Target: DUF1059 domain-containing protein from Methanosalsum: MKILRCRDLGFNCGFITTGYDADELKKNMQEHIETIHRESFEKMDEDDKEDIKYRMDFLLSRGCGCGAL
Starting design, an antibody Fv (VH and VL, each numbered sequentially along its chain): VH: EVKLVESGGGLVQPGGSLRLACATSGFTFSDSTMSWVRQPPGKALEWLGFIDSEAYGDTTEYSASVKGRFTISRDNSQSSLYLQMNTLRAEDSATYYCARDDGDFIQTFEYWGQGTLVTVSA VL: DIVMTQSPSSLAVSAGEKVTMNCKSSQSPSLGSIFSKNLAWYQQKPGQSPKLLIYWVSSRASGVPDRFTGSGSGTDFALTISSVQAEDLAVYYCKQGGESSTFGGGTKLEIK

Predicted structure:
Amino acid sequence: MKILRCRDLGFNCGFITTGYDADELKKNMQEHIETIHRESFEKMDEDDKEDIKYRMDFLLSRGCGCGAL
Amino acid sequence: EVKLVESGGGLVQPGGSLRLACATSGFTFSDSTMSWVRQPPGKALEWLGFIDSEAYGDTTEYSASVKGRFTISRDNSQSSLYLQMNTLRAEDSATYYCARDDGDFIQTFEYWGQGTLVTVSA
Amino acid sequence: DIVMTQSPSSLAVSAGEKVTMNCKSSQSPSLGSIFSKNLAWYQQKPGQSPKLLIYWVSSRASGVPDRFTGSGSGTDFALTISSVQAEDLAVYYCKQGGESSTFGGGTKLEIK
Repeated sequence: MKILRCRDLGFNCGFITTGYDADELKKNMQEHIETIHRESFEKMDEDDKEDIKYRMDFLLSRGCGCGAL
Repeated sequence: EVKLVESGGGLVQPGGSLRLACATSGFTFSDSTMSWVRQPPGKALEWLGFIDSEAYGDTTEYSASVKGRFTISRDNSQSSLYLQMNTLRAEDSATYYCARDDGDFIQTFEYWGQGTLVTVSA
Repeated sequence: DIVMTQSPSSLAVSAGEKVTMNCKSSQSPSLGSIFSKNLAWYQQKPGQSPKLLIYWVSSRASGVPDRFTGSGSGTDFALTISSVQAEDLAVYYCKQGGESSTFGGGTKLEIK
């Protein structure tokens, strides 16, 4: 069971997505950010957007999605 | 008008326990992420932890310095935030603030209470 | 843990002078640019609670005068007051959000 937390990406938000397919979790989180955090996301530059994707991959590679506990 | 009012501070012996409260008004408390921050006399501010909004299950996170000893809780029906402090040490002596975690990014504190003083002394 | 180092620890200036104070984080951008850009400045006047001045490096909080300007990137950040006023006597703290970051040690500003 894999977990991604929106808060571990830096947002003040308790959204969580869980499952077994890392690509599906990343897709769910990306959709959440683009809708619920739209204003902030639209202010981000391309480096910021790439860092979010990198951090999702990092968190999922650790098996728990906990970030730097 | 947003208001945060801490209470429950006082003198306590090392190893003792104390429960702080933060009464809130002027906003929908259950929708807000809340944090506790402390400041020892004459020293810098220290973030202690947060509790998430009701929509996200009141999930908590703690700084390493207090994890395992302090517990943050909330009563959404009374618009109140709590900090249960156990196994208190002299190093826990500080003014304790509650703060609303504002904005779209974590740990941005626009609203603060006036603080309540905790003194841990033999 | 991310340590925030502020400099100078204190300074005194005359009203109307420009001041710049600095904040440096101990960790590189490899933790993600979102966390490094989540940098806020707080003002704490004597006997008062902290007040948010700047968030997201350079955005002024509601009601904060234009003389306060935040800047920086990566690990190096600054707060500038373009024309210091008597009511600016305070300690100024920086903090990055997230990941076990700490508040900086503060910069005490005094008015001569």

All the structures here, and the outcomes judged from their binding interfaces, are computed predictions, not measurements.

## Trial 1: VH I106E

The replacement is I106E in CDR-H3 of VH. Binding to the target under I106E is predicted to be preserved, at about the same level, so the starting design remains the running best. Ile106 rests against target Gly10 and Asn12 and pairs backbone to backbone with Gly10. Glu106 keeps that pairing, but its side chain turns to target Arg7 and forms a salt bridge. The new charge attraction probably offsets the lost nonpolar contact.

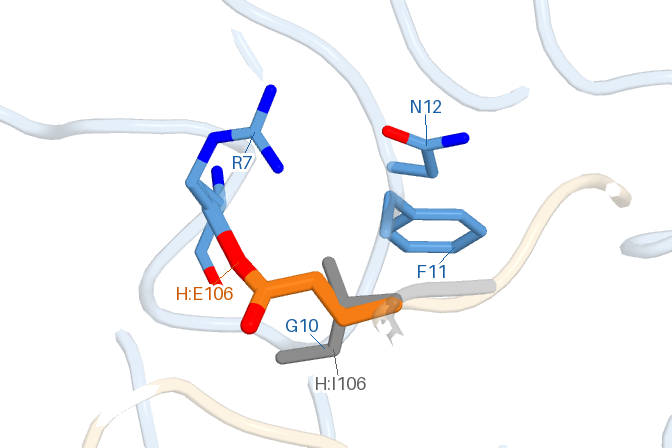
VH I106E, with the old side chain in gray, the new one in orange and target residues Arg7, Gly10, Phe11 and Asn12 in blue. Dashes in these pictures mark polar contacts in a single prediction; a bond that most other predictions lack is treated as absent in the text.

## Trial 2: VL S33R

The replacement is S33R in CDR-L1 of VL. With S33R in place, the binder is predicted to match the running best, which is not replaced. Ser33 hydrogen-bonds to target Asp48, and its backbone does the same with Asp51. Arg33 gives up both and lies against Asp8 and Gly10. Around it, VL Phe35 gains Phe11, Met44 and Asp48, while VL Ile34 loses Met44 and Ile52, and VL Lys37 loses its salt bridge with Asp48. Gains and losses appear to cancel.

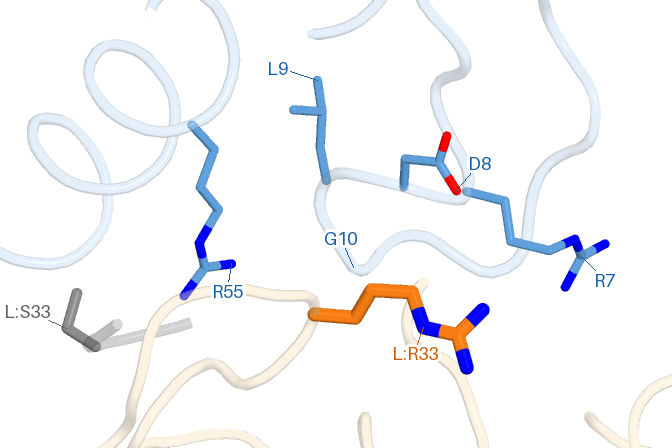
VL S33R, with the old binder laid onto the new pose and target residues Arg7, Asp8, Leu9, Gly10 and Arg55 drawn.

## Trial 3: VL S33I

The replacement is S33I, at the same CDR-L1 position. Against the target, S33I makes for a better binder by prediction, and it becomes the running best. Ser33's two hydrogen bonds disappear, and Ile33 makes no lasting target contact of its own. Its neighbors move instead: VL Ile34 trades Met44 and Ile52 for Leu9 and Arg55, and VL Phe35 trades Arg55 for Phe11. The contacts do not clearly explain the gain; at most, they suggest that it comes through the rearranged loop.

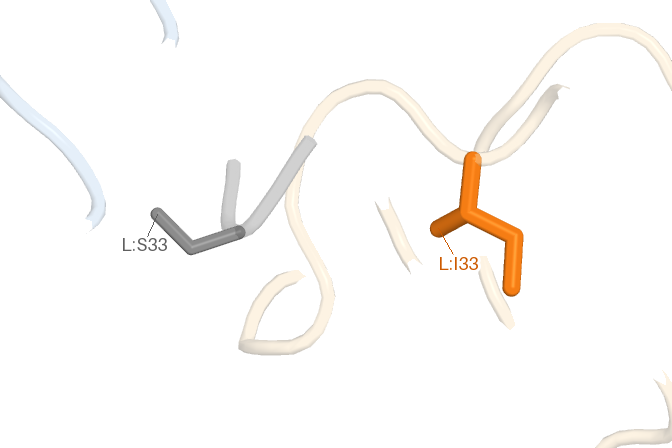
VL S33I, with the old binder laid onto the new pose and no target residue close enough to be drawn.

## Trial 4: VH Y56H and VL W56L

Two replacements come together: Y56H in CDR-H2 of VH and W56L in CDR-L2 of VL. Benchmarked against the running best, the Y56H and W56L variant is predicted to rank lower for binding, and it is set aside. VH Tyr56 lies against target Gly14 and Phe15. His56 touches Cys13 and Gly14, and its side chain hydrogen-bonds to Gly14's backbone, but Phe15 is lost. VL residue 56 has only marginal contact either way, near Asp48 as Trp and near Ser40 and Lys43 as Leu. VL Ile34 and Phe35 also lose their contacts with Leu9, Arg55 and Phe11. Smaller side chains at both positions may offer too little surface, though the pair cannot be separated.

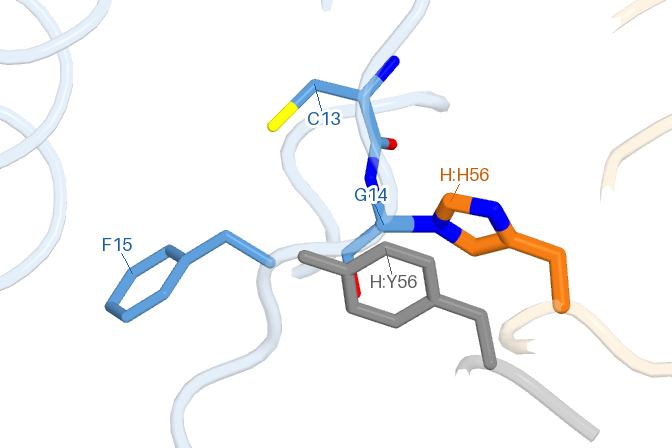
VH Y56H, with target residues Cys13, Gly14 and Phe15 drawn.

## Trial 5: VL P29N

The replacement is P29N in CDR-L1 of VL. Following P29N, the binder–target complex is predicted to show essentially unchanged binding, and the running best stands. Neither Pro29 nor Asn29 has a lasting contact with the target. That fits the result: a change away from the interface probably has little to act on.

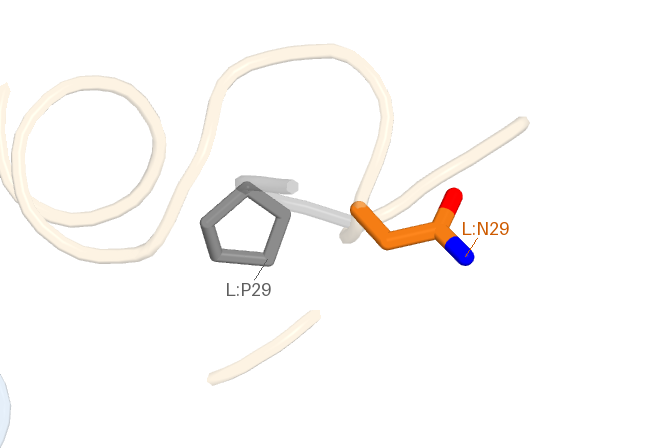
VL P29N, with the old binder laid onto the new pose and no target residue close enough to be drawn.

## Trial 6: VH F105G and VL F35Y

Two replacements come together: F105G in CDR-H3 of VH and F35Y in CDR-L1 of VL. All told, the F105G and F35Y variant is predicted to bind the target more strongly, and it becomes the running best. Phe105 covers target Phe11, Ser40 and Met44. Gly105 drops all three and pairs backbone to backbone with Asn12. On VL, Tyr35 gives up Phe11, Met44 and Ile52, keeps Gly10, gains Leu9 and hydrogen-bonds through its side chain to Arg7's backbone. The whole binder shifts, and VH Asp104 gains hydrogen bonds at His37 and Arg38. Removing the bulky Phe105 may permit this placement, but the two replacements' shares are unknown.

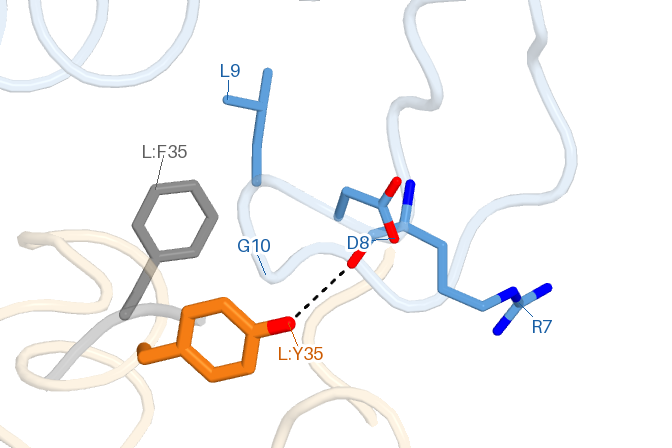
VL F35Y, with the old binder laid onto the new pose and target residues Arg7, Asp8, Leu9 and Gly10 drawn.

## Trial 7: VH G105F and VL I33V

Two replacements come together: G105F in VH, which restores the starting residue, and I33V in VL. Binding to the target under G105F and I33V is predicted to be severely impaired, and the running best is kept. Phe105 again covers Phe11, Ser40 and Met44, and the binder shifts once more, costing VH Asp104 its hydrogen bonds at His37 and Arg38. In the running best, VL Ile33 now reaches Met44, Asp48, Asp51 and Ile52; Val33 keeps only the two aspartates, along with its backbone hydrogen bond to Asp51. Phe105's bulk may be what displaces the binder, though Val33's smaller side chain could contribute.

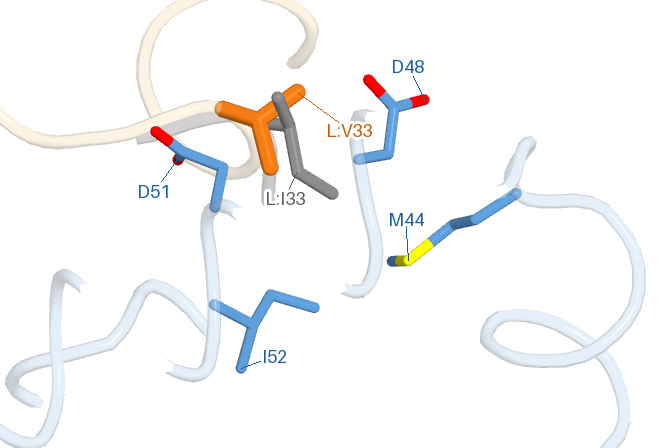
VL I33V, with target residues Met44, Asp48, Asp51 and Ile52 drawn.

## Trial 8: VH D104T and VL W56Q

Two replacements come together: D104T in CDR-H3 of VH and W56Q in CDR-L2 of VL. With D104T and W56Q in place, the binder is predicted to fall far short of the running best, which carries on. Asp104 hydrogen-bonds around target His37, Arg38, Glu39 and Ser40, despite sitting near the like charge of Glu39. Trp56 covers Ser40, Lys43 and Met44. The variant has no reliable predicted placement, so its new contacts cannot be read. Losing a charged group and a large aromatic one together is a plausible cause.

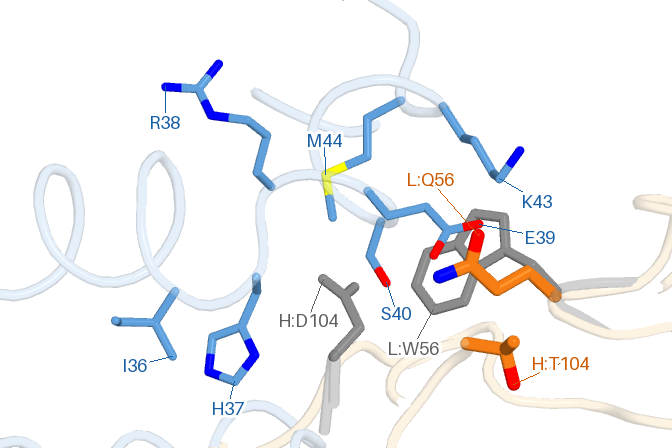
VH D104T and VL W56Q, with the variant laid onto the earlier design's pose and target residues Ile36, His37, Arg38, Glu39, Ser40, Lys43 and Met44 drawn.

## Trial 9: VL W56Q and VL G98T

Two VL replacements come together: W56Q in CDR-L2 and G98T in CDR-L3. Against the target, W56Q and G98T make for a far worse binder by prediction, and the running best is unchanged. Trp56 covers Ser40, Lys43 and Met44, while Gly98 only grazes Gly10 and Asn12. Again the model cannot place the variant with confidence. The loss of Trp56's broad aromatic surface is the likelier cause, but G98T is not ruled out.

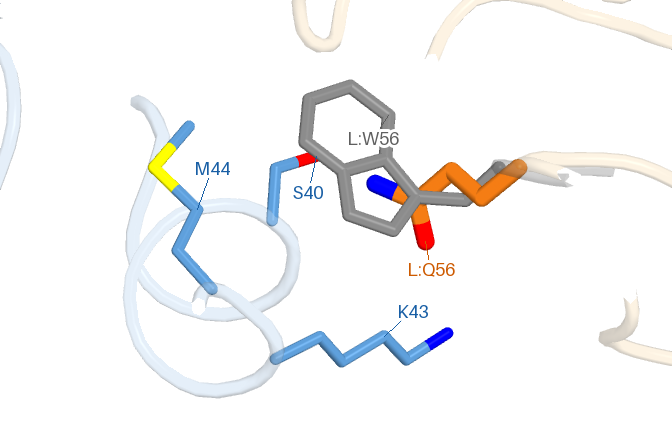
VL W56Q, with target residues Ser40, Lys43 and Met44 drawn.

## Trial 10: VH I106E

The replacement is I106E again, now on a binder that sits differently from the starting design. Benchmarked against the running best, the I106E variant is predicted to rank far lower for binding, and it is not carried forward. Ile106 now lies against target Phe11, not Gly10 and Asn12. With Glu106, no dependable placement emerges. A charged side chain is probably a poor partner for an aromatic ring that had a nonpolar neighbor.

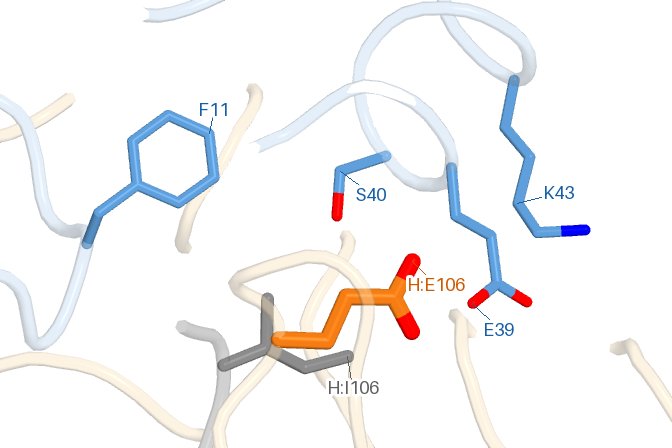
VH I106E, with the variant laid onto the earlier design's pose and target residues Phe11, Glu39, Ser40 and Lys43 drawn.

## Trial 11: VH F50Y and VH G105E

Two VH replacements come together: F50Y in CDR-H2 and G105E in CDR-H3. Following F50Y and G105E, the binder–target complex is predicted to show badly impaired binding, and the running best holds. Phe50 rests against target Asn12, and Gly105 pairs with the same residue, backbone to backbone. The variant's placement is too uncertain for its contacts to be read. Glu105 puts a large charged side chain where there was none, which may be the greater disturbance.

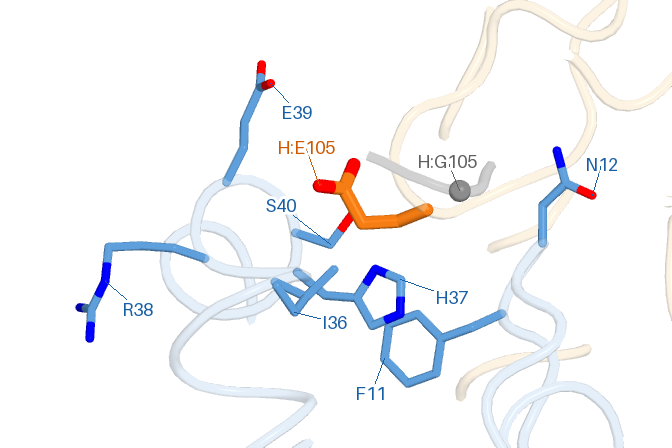
VH G105E, with target residues Phe11, Asn12, Ile36, His37, Arg38, Glu39 and Ser40 drawn.

## Trial 12: VH I106G

The replacement is I106G in CDR-H3 of VH. All told, the I106G variant is predicted to bind the target far more weakly, and the running best survives. Ile106 covers target Phe11; glycine has no side chain to do so, and the predicted placement again becomes unreliable. Since Gly106 adds no charge, the loss of nonpolar surface probably matters in itself.

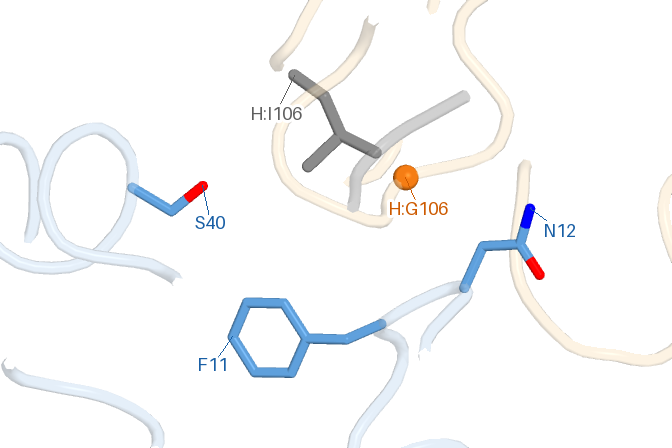
VH I106G, with target residues Phe11, Asn12 and Ser40 drawn.

## Trial 13: VH Q107L and VL E99D

Two replacements come together: Q107L in CDR-H3 of VH and E99D in CDR-L3 of VL. Binding to the target under Q107L and E99D is predicted to be heavily impaired, and the running best stays in place. Yet residue 107 touches target Asn12 before and after, and residue 99 touches Arg7 before and after. The contacts do not explain so large a loss, and neither replacement can be singled out.

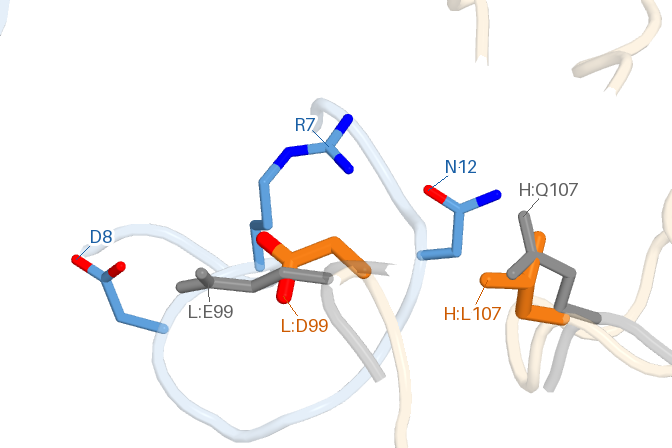
VL E99D and VH Q107L, with target residues Arg7, Asp8 and Asn12 drawn.

## Trial 14: VH D104Q

The replacement is D104Q in CDR-H3 of VH. With D104Q in place, the binder is predicted to underperform the running best, which is retained. Gln104 keeps the backbone hydrogen bond to His37 and the side-chain hydrogen bonds to the backbones of Arg38 and Glu39. It loses those to Ser40, and VL Leu31 loses a backbone hydrogen bond to Arg55. Gln is neutral, so it also ends the repulsion from Glu39, but that relief apparently does not make up for the lost hydrogen bonds.

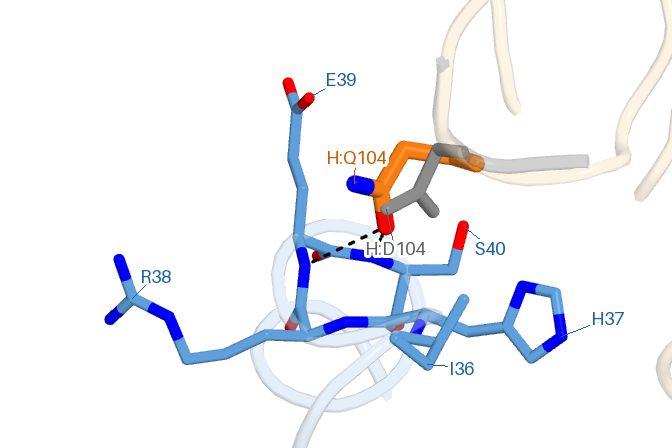
VH D104Q, with target residues Ile36, His37, Arg38, Glu39 and Ser40 drawn.

## Trial 15: VH G103P and VL E99P

Two replacements come together: G103P in CDR-H3 of VH and E99P in CDR-L3 of VL. Against the target, G103P and E99P make for a better binder by prediction, and this variant becomes the running best. VH residue 103 merely grazes target Ile36 before and after. VL Glu99 touches Arg7; Pro99 touches both Arg7 and Gly10. The added nonpolar contact at Gly10 may help, but G103P could also contribute.

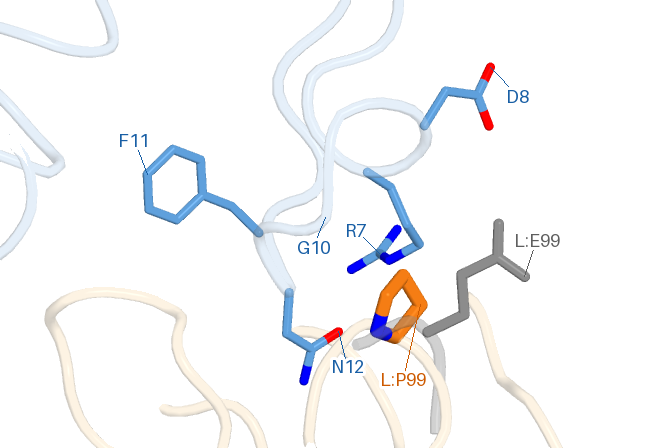
VL E99P, with target residues Arg7, Asp8, Gly10, Phe11 and Asn12 drawn.

## Trial 16: VH T108P and VL P99S

Two replacements come together: T108P in CDR-H3 of VH and P99S in CDR-L3 of VL. Benchmarked against the running best, the T108P and P99S variant is predicted to rank far lower for binding, and it is dropped. Residue 108 has no lasting target contact as Thr or Pro. Ser99 keeps Arg7 but loses Gly10. Elsewhere, VH Phe50 leaves Asn12, VL Ile33 leaves Ile52 and VL Tyr55 leaves Glu39. Serine's smaller, more polar side chain may suit Gly10 less well, though T108P may share the blame.

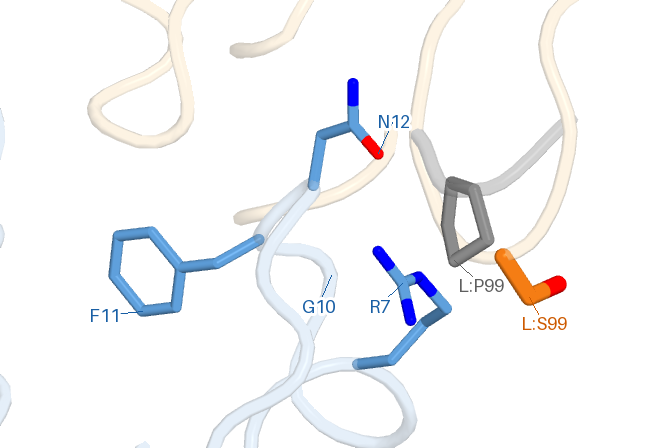
VL P99S, with target residues Arg7, Gly10, Phe11 and Asn12 drawn.

## Trial 17: VH I106E and VH T108P

Two CDR-H3 replacements in VH come together: I106E and T108P. Following I106E and T108P, the binder–target complex is predicted to show severely impaired binding, and the running best remains. Ile106 leaves target Phe11. Glu106 hydrogen-bonds to Ser40 and to the backbone of Glu39, whose like charge is close by, while VH Asp104 loses its own hydrogen bond to Glu39's backbone. Glu106 probably pays for its new hydrogen bonds with repulsion and lost nonpolar contact; T108P's part is unclear.

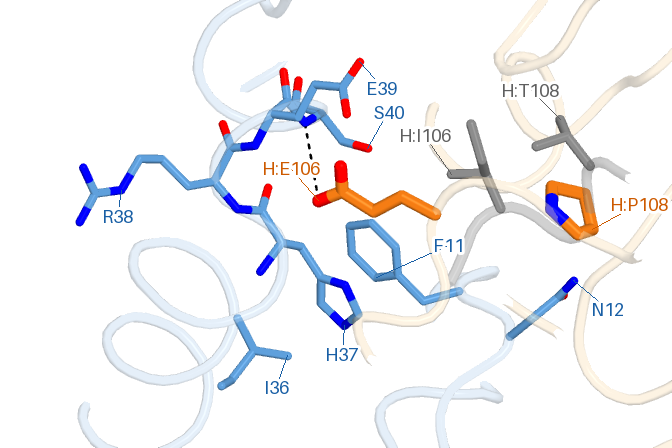
VH I106E and T108P, with target residues Phe11, Asn12, Ile36, His37, Arg38, Glu39 and Ser40 drawn.

## Trial 18: VH I106E

The replacement is I106E alone, on the running best with Pro103 and Pro99. All told, the I106E variant is predicted to bind the target far more weakly, and the running best keeps its place. Glu106 exchanges Phe11 for a hydrogen bond to Ser40 and a salt bridge with Lys43, and VL Tyr55 loses Glu39. Even an apparently favorable charge pair does not seem to replace the nonpolar contact with Phe11.

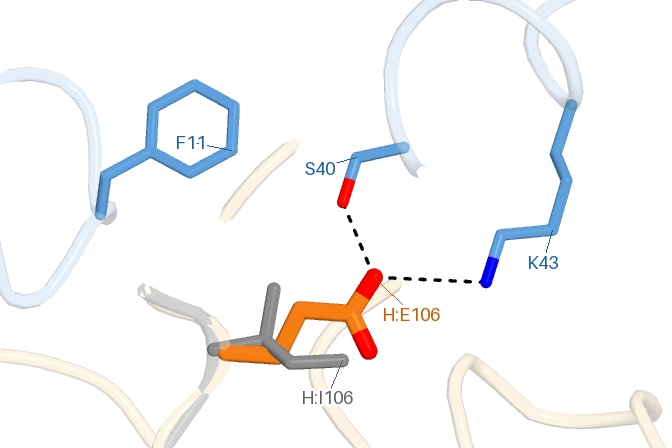
VH I106E, with target residues Phe11, Ser40 and Lys43 drawn.

## The overall best

The best design is the one from Trial 15, carrying VL S33I, VH F105G, VL F35Y, VH G103P and VL E99P. It is predicted to bind far better than the starting design, with moderate confidence in its interface.

Final design: VH: EVKLVESGGGLVQPGGSLRLACATSGFTFSDSTMSWVRQPPGKALEWLGFIDSEAYGDTTEYSASVKGRFTISRDNSQSSLYLQMNTLRAEDSATYYCARDDPDGIQTFEYWGQGTLVTVSA VL: DIVMTQSPSSLAVSAGEKVTMNCKSSQSPSLGIIYSKNLAWYQQKPGQSPKLLIYWVSSRASGVPDRFTGSGSGTDFALTISSVQAEDLAVYYCKQGGPSSTFGGGTKLEIK

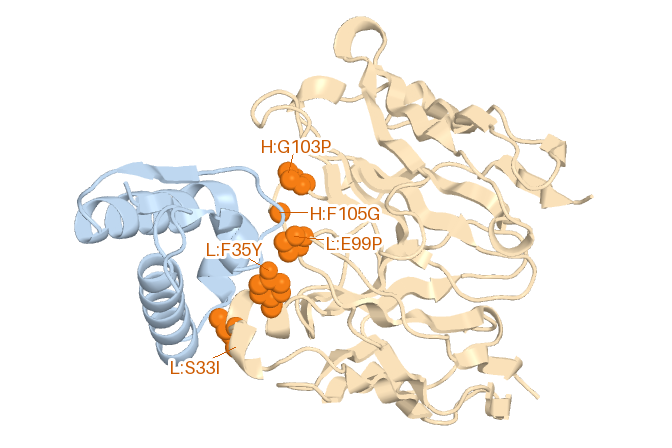
The whole final complex, with the target in pale blue, the binder in pale orange and the side chains that differ from the start as orange spheres.

## What this target wants from a binder

The predictions favor a nonpolar side chain at VH 106, against target Phe11. In the shifted placement, both Glu and Gly fail there when tried alone. Glu is tolerated only in the starting placement, where it reaches Arg7, so a lesson about one position holds only while the binder sits the same way.

At VH 104 they favor Asp, which hydrogen-bonds around His37 to Ser40; Gln alone is worse, and Thr fails alongside another replacement. At VH 105 they lean toward Gly, since Phe and Glu both do badly there, though always with a partner change.

On VL, Ile at 33 beats Ser and faces Asp48, Asp51 and Ile52 in the final design. A broad aromatic at VL 56 suits Ser40, Lys43 and Met44; Leu and Gln appear only in losing pairs. Tyr35 and Pro99, near Arg7 and Gly10, arrive in winning pairs, so their own worth is likely but unproven. VH Asp52 and VL Lys37 form salt bridges with Arg7 and Asp48 in the final design, but neither is tested by replacement.

What the predictions advise against is charge or missing bulk at VH 106, bulk at VH 105, and small or polar substitutes for VL Trp56.